Interviewer: How does a binder grip a surface where exposed aromatic rings lie among acidic side chains, so that covering the rings also means accommodating charge? That is the problem posed by this site on a DUF4240 domain-containing protein from Paenibacillaceae.

The target sequence is: MYKFFWRITKYDPTNRIKGVYKNEEWTSISEVGKVFSAEKFLLEHYLETESLYVTAINLIMNENNLNTIQVVDLEKYYFDVEKAEFHSIYTDEMKSVYNSVKNGDHIPVYELKLLSQLILREKIWCKFQSREMFVHFGFDYYMYIGSVKECNDSLIKISSSGLFVESFESPYLEE

The starting binder, a nanobody, is: EVQLVESGGGVVQPGGSLRLSCVASRIDISGHRMAWYRQTPGNQRDWLATISSSGRTYYADSVKGRFTVSRDNAKNTVYLQMNSLRPEDTALYYCRDKQYDYWGQGTLVTVSS

Designer: All the structures and binding effects we discuss are computed, and none is measured. Numbering runs sequentially along each chain, without an antibody scheme. Mutations are always in the binder, and each variant is compared with the parent sequence, the best design so far.

Interviewer: What happens with Ser52 to Asn and Tyr58 to Phe in CDR2, plus Tyr100 to Glu in CDR3?

Designer: The variant underperforms badly in silico and has no reliable pose. In the parent, Ser52 grazes target Glu75, Tyr100 rests on target Tyr78, and Tyr58 lies against target Trp125, Lys127 and Tyr172, hydrogen-bonding to the lysine. No single mutation can be blamed.

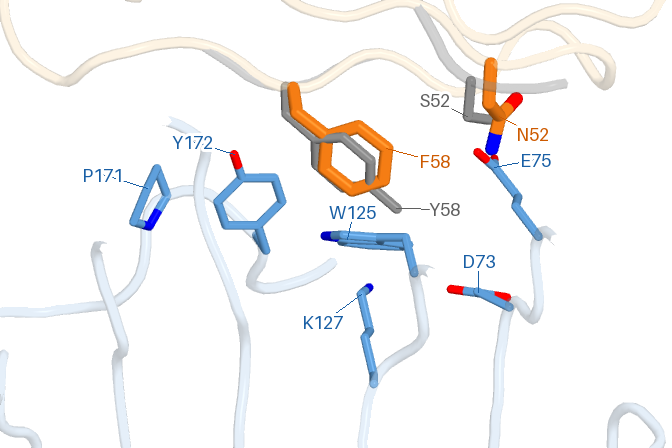
Tyr58 to Phe and Ser52 to Asn, overlaid on the parent pose near target Glu75, Trp125 and Tyr172, with old side chains gray, new ones orange and target residues blue. The close-ups each come from a single predicted structure, whose polar contacts are dashed; the discussion ignores those that don't recur across predictions.

Interviewer: And Tyr58 to Ser alone?

Designer: That is predicted to be very harmful, again leaving no dependable pose. Serine keeps a hydroxyl, but presumably cannot replace the ring's contact with target Trp125 and Tyr172 or reach Lys127.

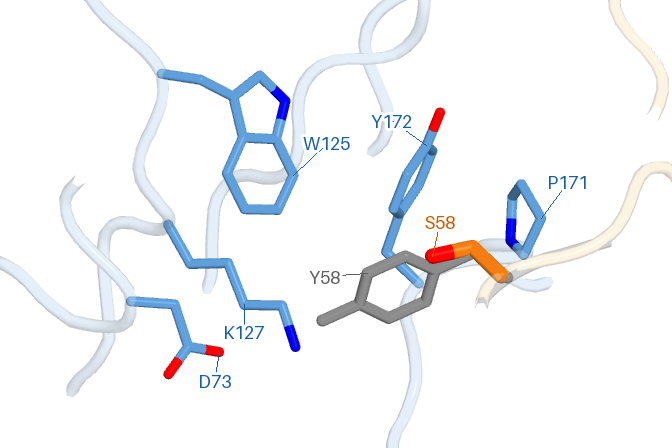
Tyr58 to Ser, overlaid on the parent pose beside target Trp125, Lys127 and Tyr172.

Interviewer: What about Ser52 to Tyr?

Designer: It is far inferior by the score, and the complex cannot be placed with confidence. Serine only brushes target Glu75, so I suspect the trouble is finding room for a ring.

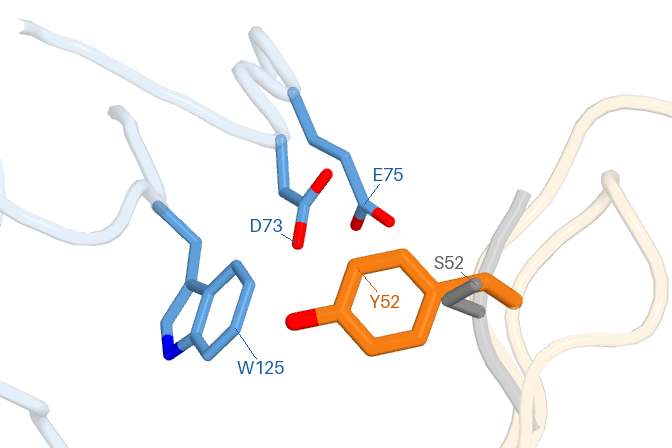
Ser52 to Tyr, overlaid on the parent pose near target Asp73, Glu75 and Trp125.

Interviewer: In CDR3, what does Lys98 to Gly do?

Designer: It is predicted to be helpful, and becomes the parent sequence. Lysine lies against target Tyr77 and Phe139 and forms a salt bridge with Glu122, whereas glycine just skims Phe139. Elsewhere, binder Arg33 trades its salt bridge with target Glu75 for contact with Phe139, binder Thr50 hydrogen-bonds to target Tyr172, and binder Arg96 pairs with target Asp140. Some framework contacts go, but removing the long side chain may let the loops settle better.

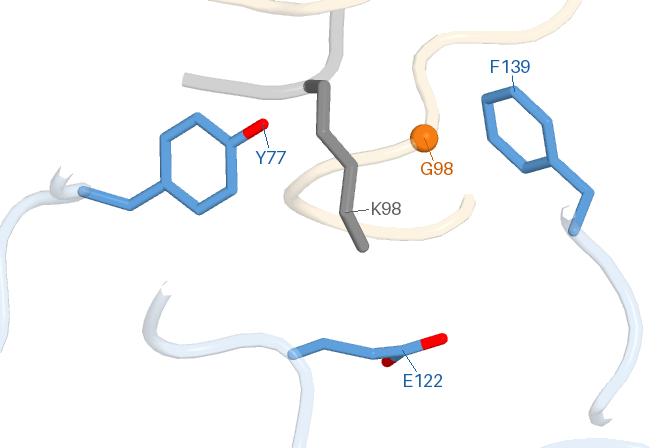
Lys98 to Gly, with target Tyr77, Glu122 and Phe139.

Interviewer: Next, Tyr100 to Ala?

Designer: This outperforms the parent in silico and is carried forward. The tyrosine has already lost its hold on target Tyr78 in this parent, and alanine makes no lasting contact either, so the contacts leave the gain unexplained.

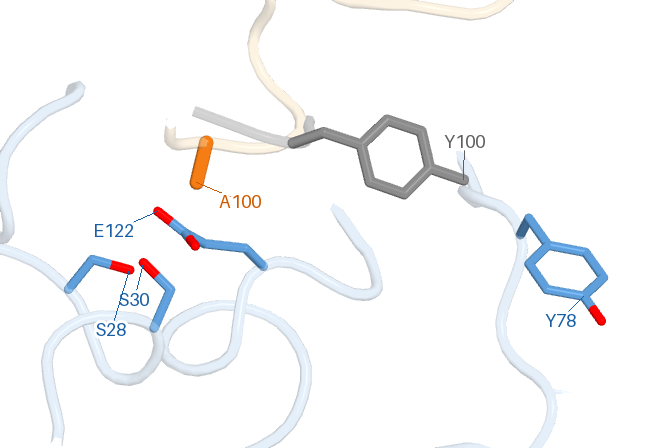
Tyr100 to Ala, near target Tyr78 and Glu122.

Interviewer: How about Ser30 to Arg in CDR1, together with Ser52 to Thr and Arg56 to Lys in CDR2?

Designer: The variant is expected to be a stronger binder, and all three mutations enter the parent sequence. Binder position 30 stays out of steady contact. Thr52 leans on target Trp125, replacing serine's hydrogen bond to Glu75. Lys56 forms salt bridges with target Asp73 and Glu174, where arginine holds only Asp73. Meanwhile, binder Tyr58 stops lying against target Trp125 and Lys127. The credit cannot be divided among the mutations.

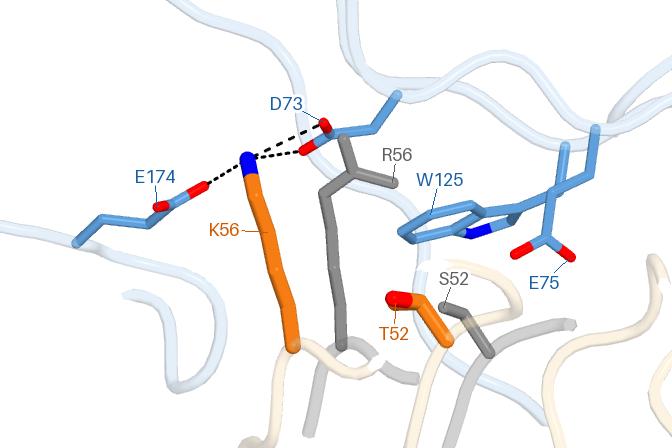
Arg56 to Lys and Ser52 to Thr, with target Asp73, Glu75, Trp125 and Glu174.

Interviewer: What follows from Arg33 to His in CDR1?

Designer: A much weaker binder is expected. Arginine lies across target Trp125 and Phe139, with a backbone hydrogen bond to Glu75. Histidine touches Glu75 and Trp125 but misses Phe139. The pose shifts, separating binder Thr50 from target Tyr172 and binder Thr52 from Trp125. Arginine's reach and positive charge, which suits aromatic faces, may anchor this region.

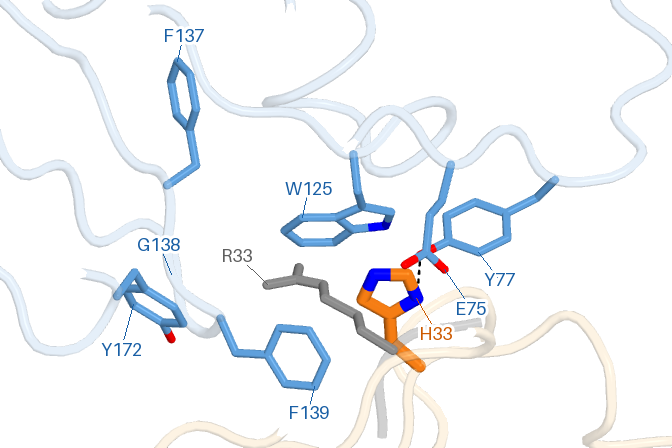
Arg33 to His, with target Glu75, Trp125 and Phe139.

Interviewer: And Tyr58 to Phe, by itself?

Designer: It is predicted to be harmless, with no real gain, so the parent stays. The hydrogen bonds to target Lys127 and Glu174 disappear, while the ring still covers Pro171 and Tyr172. In this background, the hydroxyl seems dispensable.

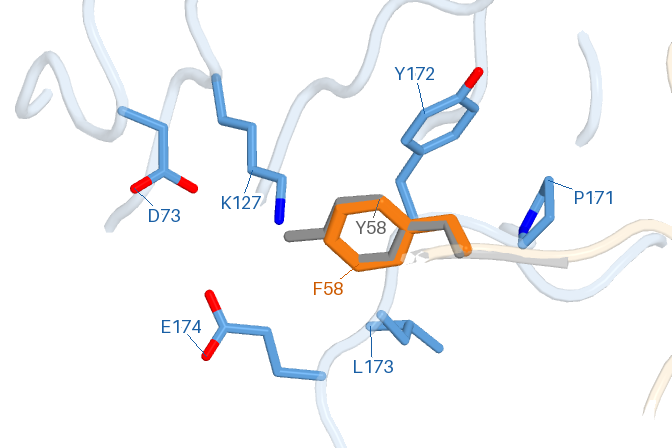
Tyr58 to Phe, with target Lys127, Pro171, Tyr172 and Glu174.

Interviewer: Suppose Thr52 to Gly comes with Asp97 to Ile and Ala100 to Arg in CDR3?

Designer: That combination is inferior by the score. Glycine gives up target Trp125 and only grazes Glu75. Ile97 loses aspartate's faint touch on target Phe139, and Arg100 lacks the contact that alanine now makes with target Glu122. Any of these losses could contribute.

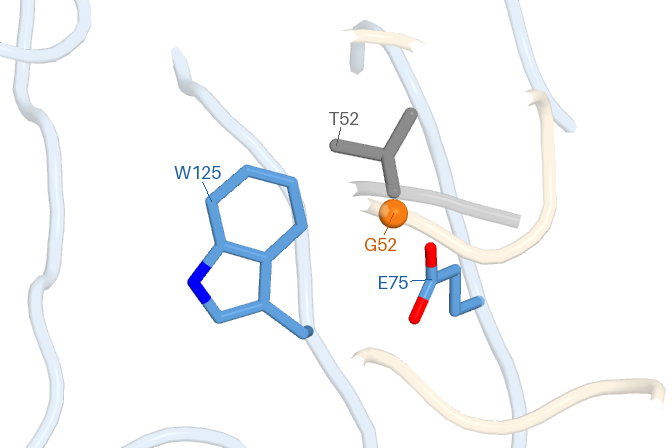
Thr52 to Gly, with target Glu75 and Trp125.

Interviewer: What about Asp101 to Tyr, also in CDR3?

Designer: It performs about like the parent in silico and is not kept. Aspartate hydrogen-bonds to target Ser30 but sits near the like-charged Glu122. Tyrosine removes that pairing, rests against target Ser28, Ser30 and Glu31, and hydrogen-bonds to Thr27 and Glu31. The added contact brings no predicted benefit.

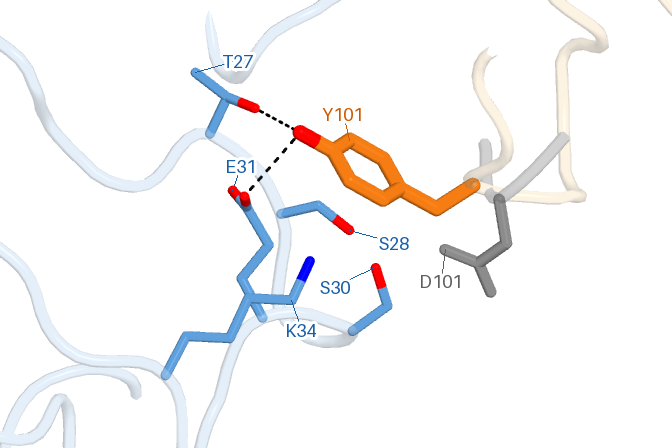
Asp101 to Tyr, with target Thr27, Ser28, Ser30 and Glu31.

Interviewer: How does Arg33 to Tyr fare?

Designer: It is predicted to be severely harmful, and no trustworthy pose emerges. As with histidine, a ring appears to be a poor substitute for the long, flexible cation spanning target Trp125 and Phe139.

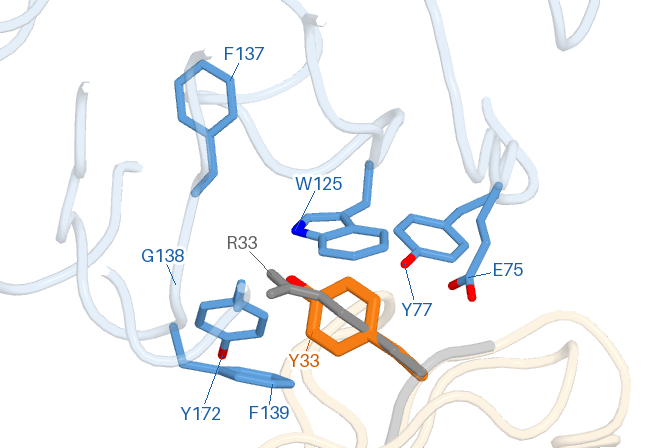
Arg33 to Tyr, overlaid on the parent pose beside target Glu75, Trp125 and Phe139.

Interviewer: And Tyr58 to Asn?

Designer: This underperforms in silico. Asparagine still touches target Tyr172 and hydrogen-bonds to the Pro171 backbone, but the bonds to Lys127 and Glu174 go, as does binder Thr50's bond to Tyr172. Since phenylalanine manages without a hydroxyl, the missing ring is the likelier cause.

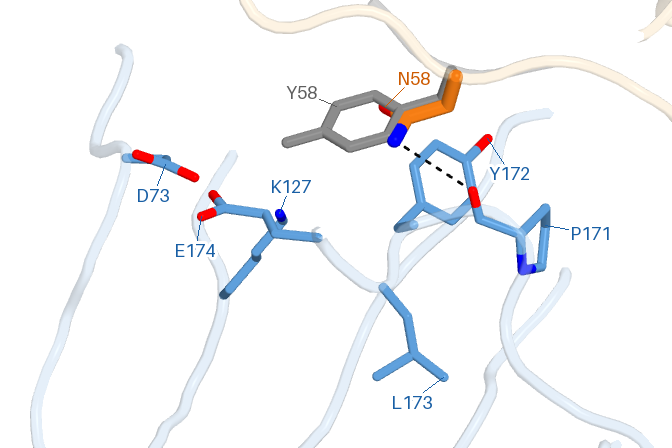
Tyr58 to Asn, with target Lys127, Pro171, Tyr172 and Glu174.

Interviewer: Take Thr50 to Met and Lys56 to Phe in CDR2, with Gln99 to Arg in CDR3.

Designer: Together they are expected to make a far weaker binder. Methionine adds contact with target Trp125 but cannot keep threonine's hydrogen bond to Tyr172. Phenylalanine forfeits the salt bridges to target Asp73 and Glu174. Arginine stays against target Tyr77 but loses glutamine's bond to the Tyr78 backbone. Each sacrifices a polar interaction, though their separate costs are unknown.

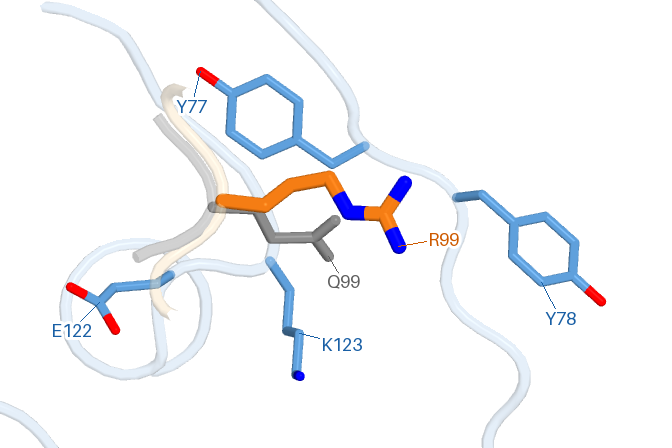
Gln99 to Arg, with target Tyr77 and Tyr78.

Interviewer: What if Arg33 to Tyr is combined with Gly98 to Tyr and Asp101 to Pro?

Designer: By the score, it is greatly inferior. Tyr33 meets target Glu75, Tyr77 and Trp125 but not Phe139. Tyr98 reaches target Tyr77, Glu122, Trp125 and Phe139 and bonds to the Ile119 backbone, while Pro101 loses the bond to target Ser30. The pose moves, and binder Thr50 and Thr52 lose their holds on target Tyr172 and Trp125. Tyr33 is very harmful alone in the predictions, so the other mutations cannot be judged.

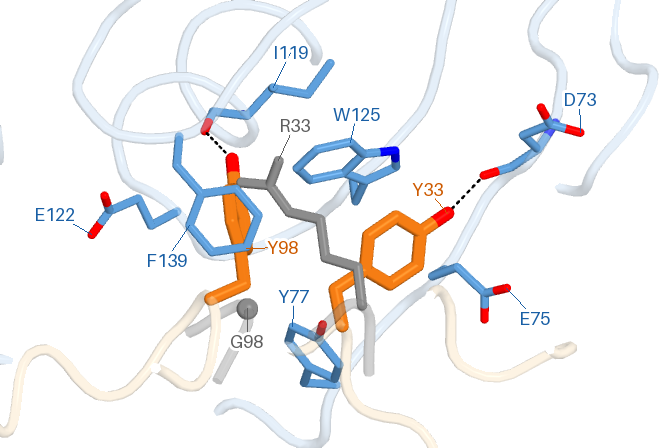
Arg33 to Tyr and Gly98 to Tyr, with target Glu75, Tyr77, Trp125 and Phe139.

Interviewer: What does Thr52 to Ile do?

Designer: It is predicted to be harmless but no better, and threonine stays. Isoleucine keeps the contact with target Trp125 and adds one with Asp73. A compact branched side chain seems sufficient, with or without a hydroxyl.

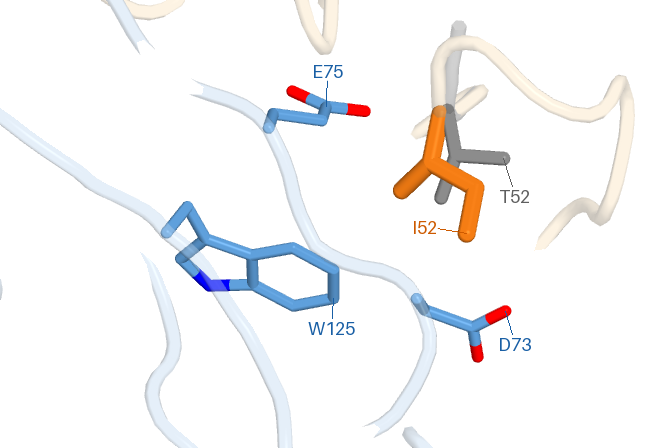
Thr52 to Ile, with target Asp73 and Trp125.

Interviewer: And Lys56 to Ser?

Designer: A weaker binder is expected. Serine makes no lasting contact, and the salt bridges to target Asp73 and Glu174 vanish. This mutation stands alone, so it suggests that a long, positive side chain is useful between these acids.

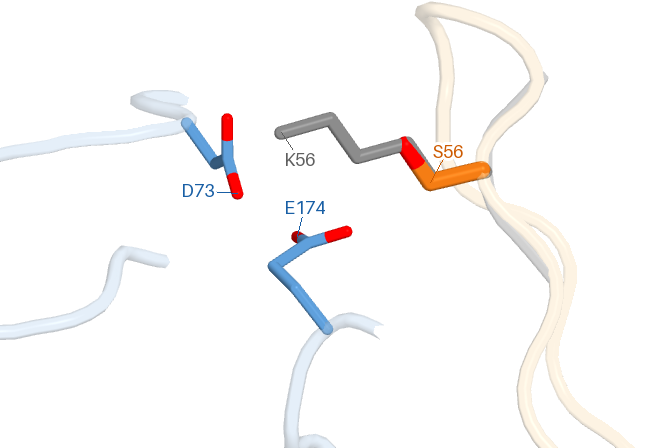
Lys56 to Ser, with target Asp73 and Glu174.

Interviewer: What about reversing a charge, with Asp101 to Lys?

Designer: It is about level with the parent by the score, so it is not adopted. Lysine only brushes target Ser30 and forms no salt bridge with Glu122. Taken with the tyrosine result, this suggests that aspartate's nearness to Glu122 costs little.

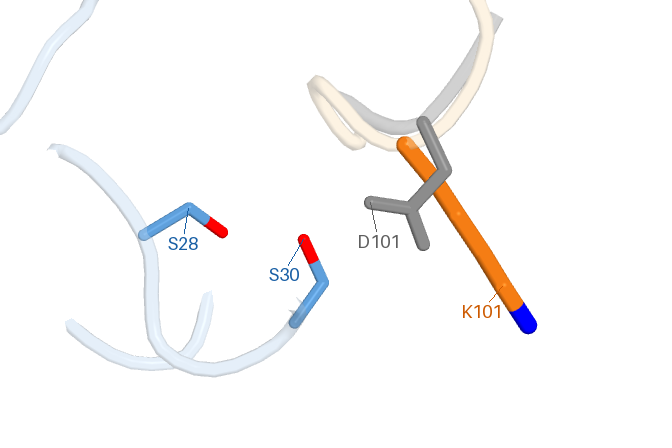
Asp101 to Lys, with target Ser28 and Ser30.

Interviewer: And Tyr58 to Trp?

Designer: That is predicted to be harmful. Tryptophan touches target Trp125, Lys127, Pro171 and Tyr172 and bonds to the Tyr172 backbone, but loses the bonds to Lys127 and Glu174. Binder Lys56 also sits less closely against Glu174. The larger ring may disturb its neighbours.

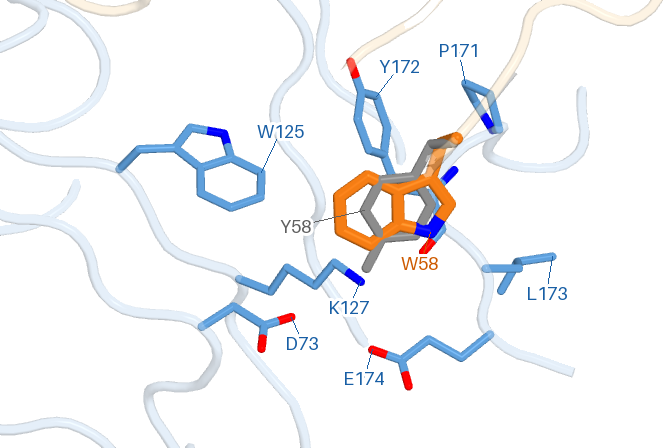
Tyr58 to Trp, with target Trp125, Lys127, Pro171, Tyr172 and Glu174.

Interviewer: Which design comes out best overall?

Designer: The one carrying Lys98 to Gly, Tyr100 to Ala, Ser30 to Arg, Ser52 to Thr and Arg56 to Lys. It far outperforms the starting design in silico, and its predicted interface is confident.

Its sequence is: EVQLVESGGGVVQPGGSLRLSCVASRIDIRGHRMAWYRQTPGNQRDWLATITSSGKTYYADSVKGRFTVSRDNAKNTVYLQMNSLRPEDTALYYCRDGQADYWGQGTLVTVSS

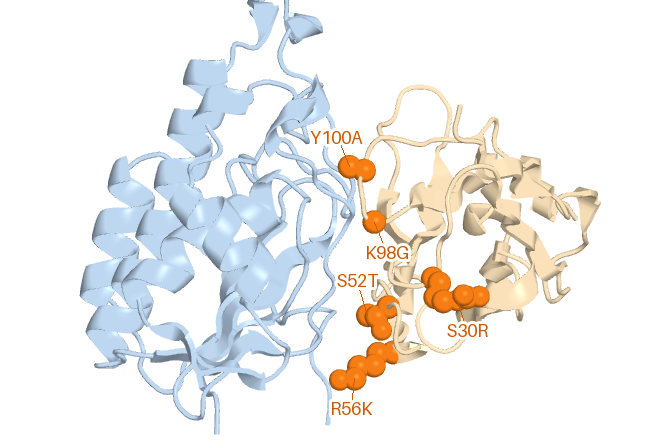
The whole final complex, with the target pale blue, the binder pale orange and side chains that differ from the start as orange spheres.

Interviewer: So what does this target want from a binder?

Designer: The predictions favor covering its aromatic patch while placing positive charges beside its acids. On the binder, that means Arg33 across target Trp125 and Phe139, lysine at 56 between target Asp73 and Glu174, and tyrosine or phenylalanine at 58 against target Pro171 and Tyr172. Position 52 suits threonine or isoleucine beside target Trp125. In CDR3, glycine is favored at 98 and alanine at 100, while 101 tolerates quite different side chains.

The modelled interface also includes binder Arg96 pairing with target Glu122 and Asp140, and hydrogen bonds from binder Thr50, Ser53 and Gln99 to target Tyr172, Glu75 and Tyr78, respectively, though none of these binder residues is varied alone.

The predictions argue against histidine or tyrosine at binder position 33, a bulky ring at 52, a short neutral residue at 56, and either small polar residues or tryptophan at 58. They favor side chains that fit the existing pose over those that simply touch more of the target.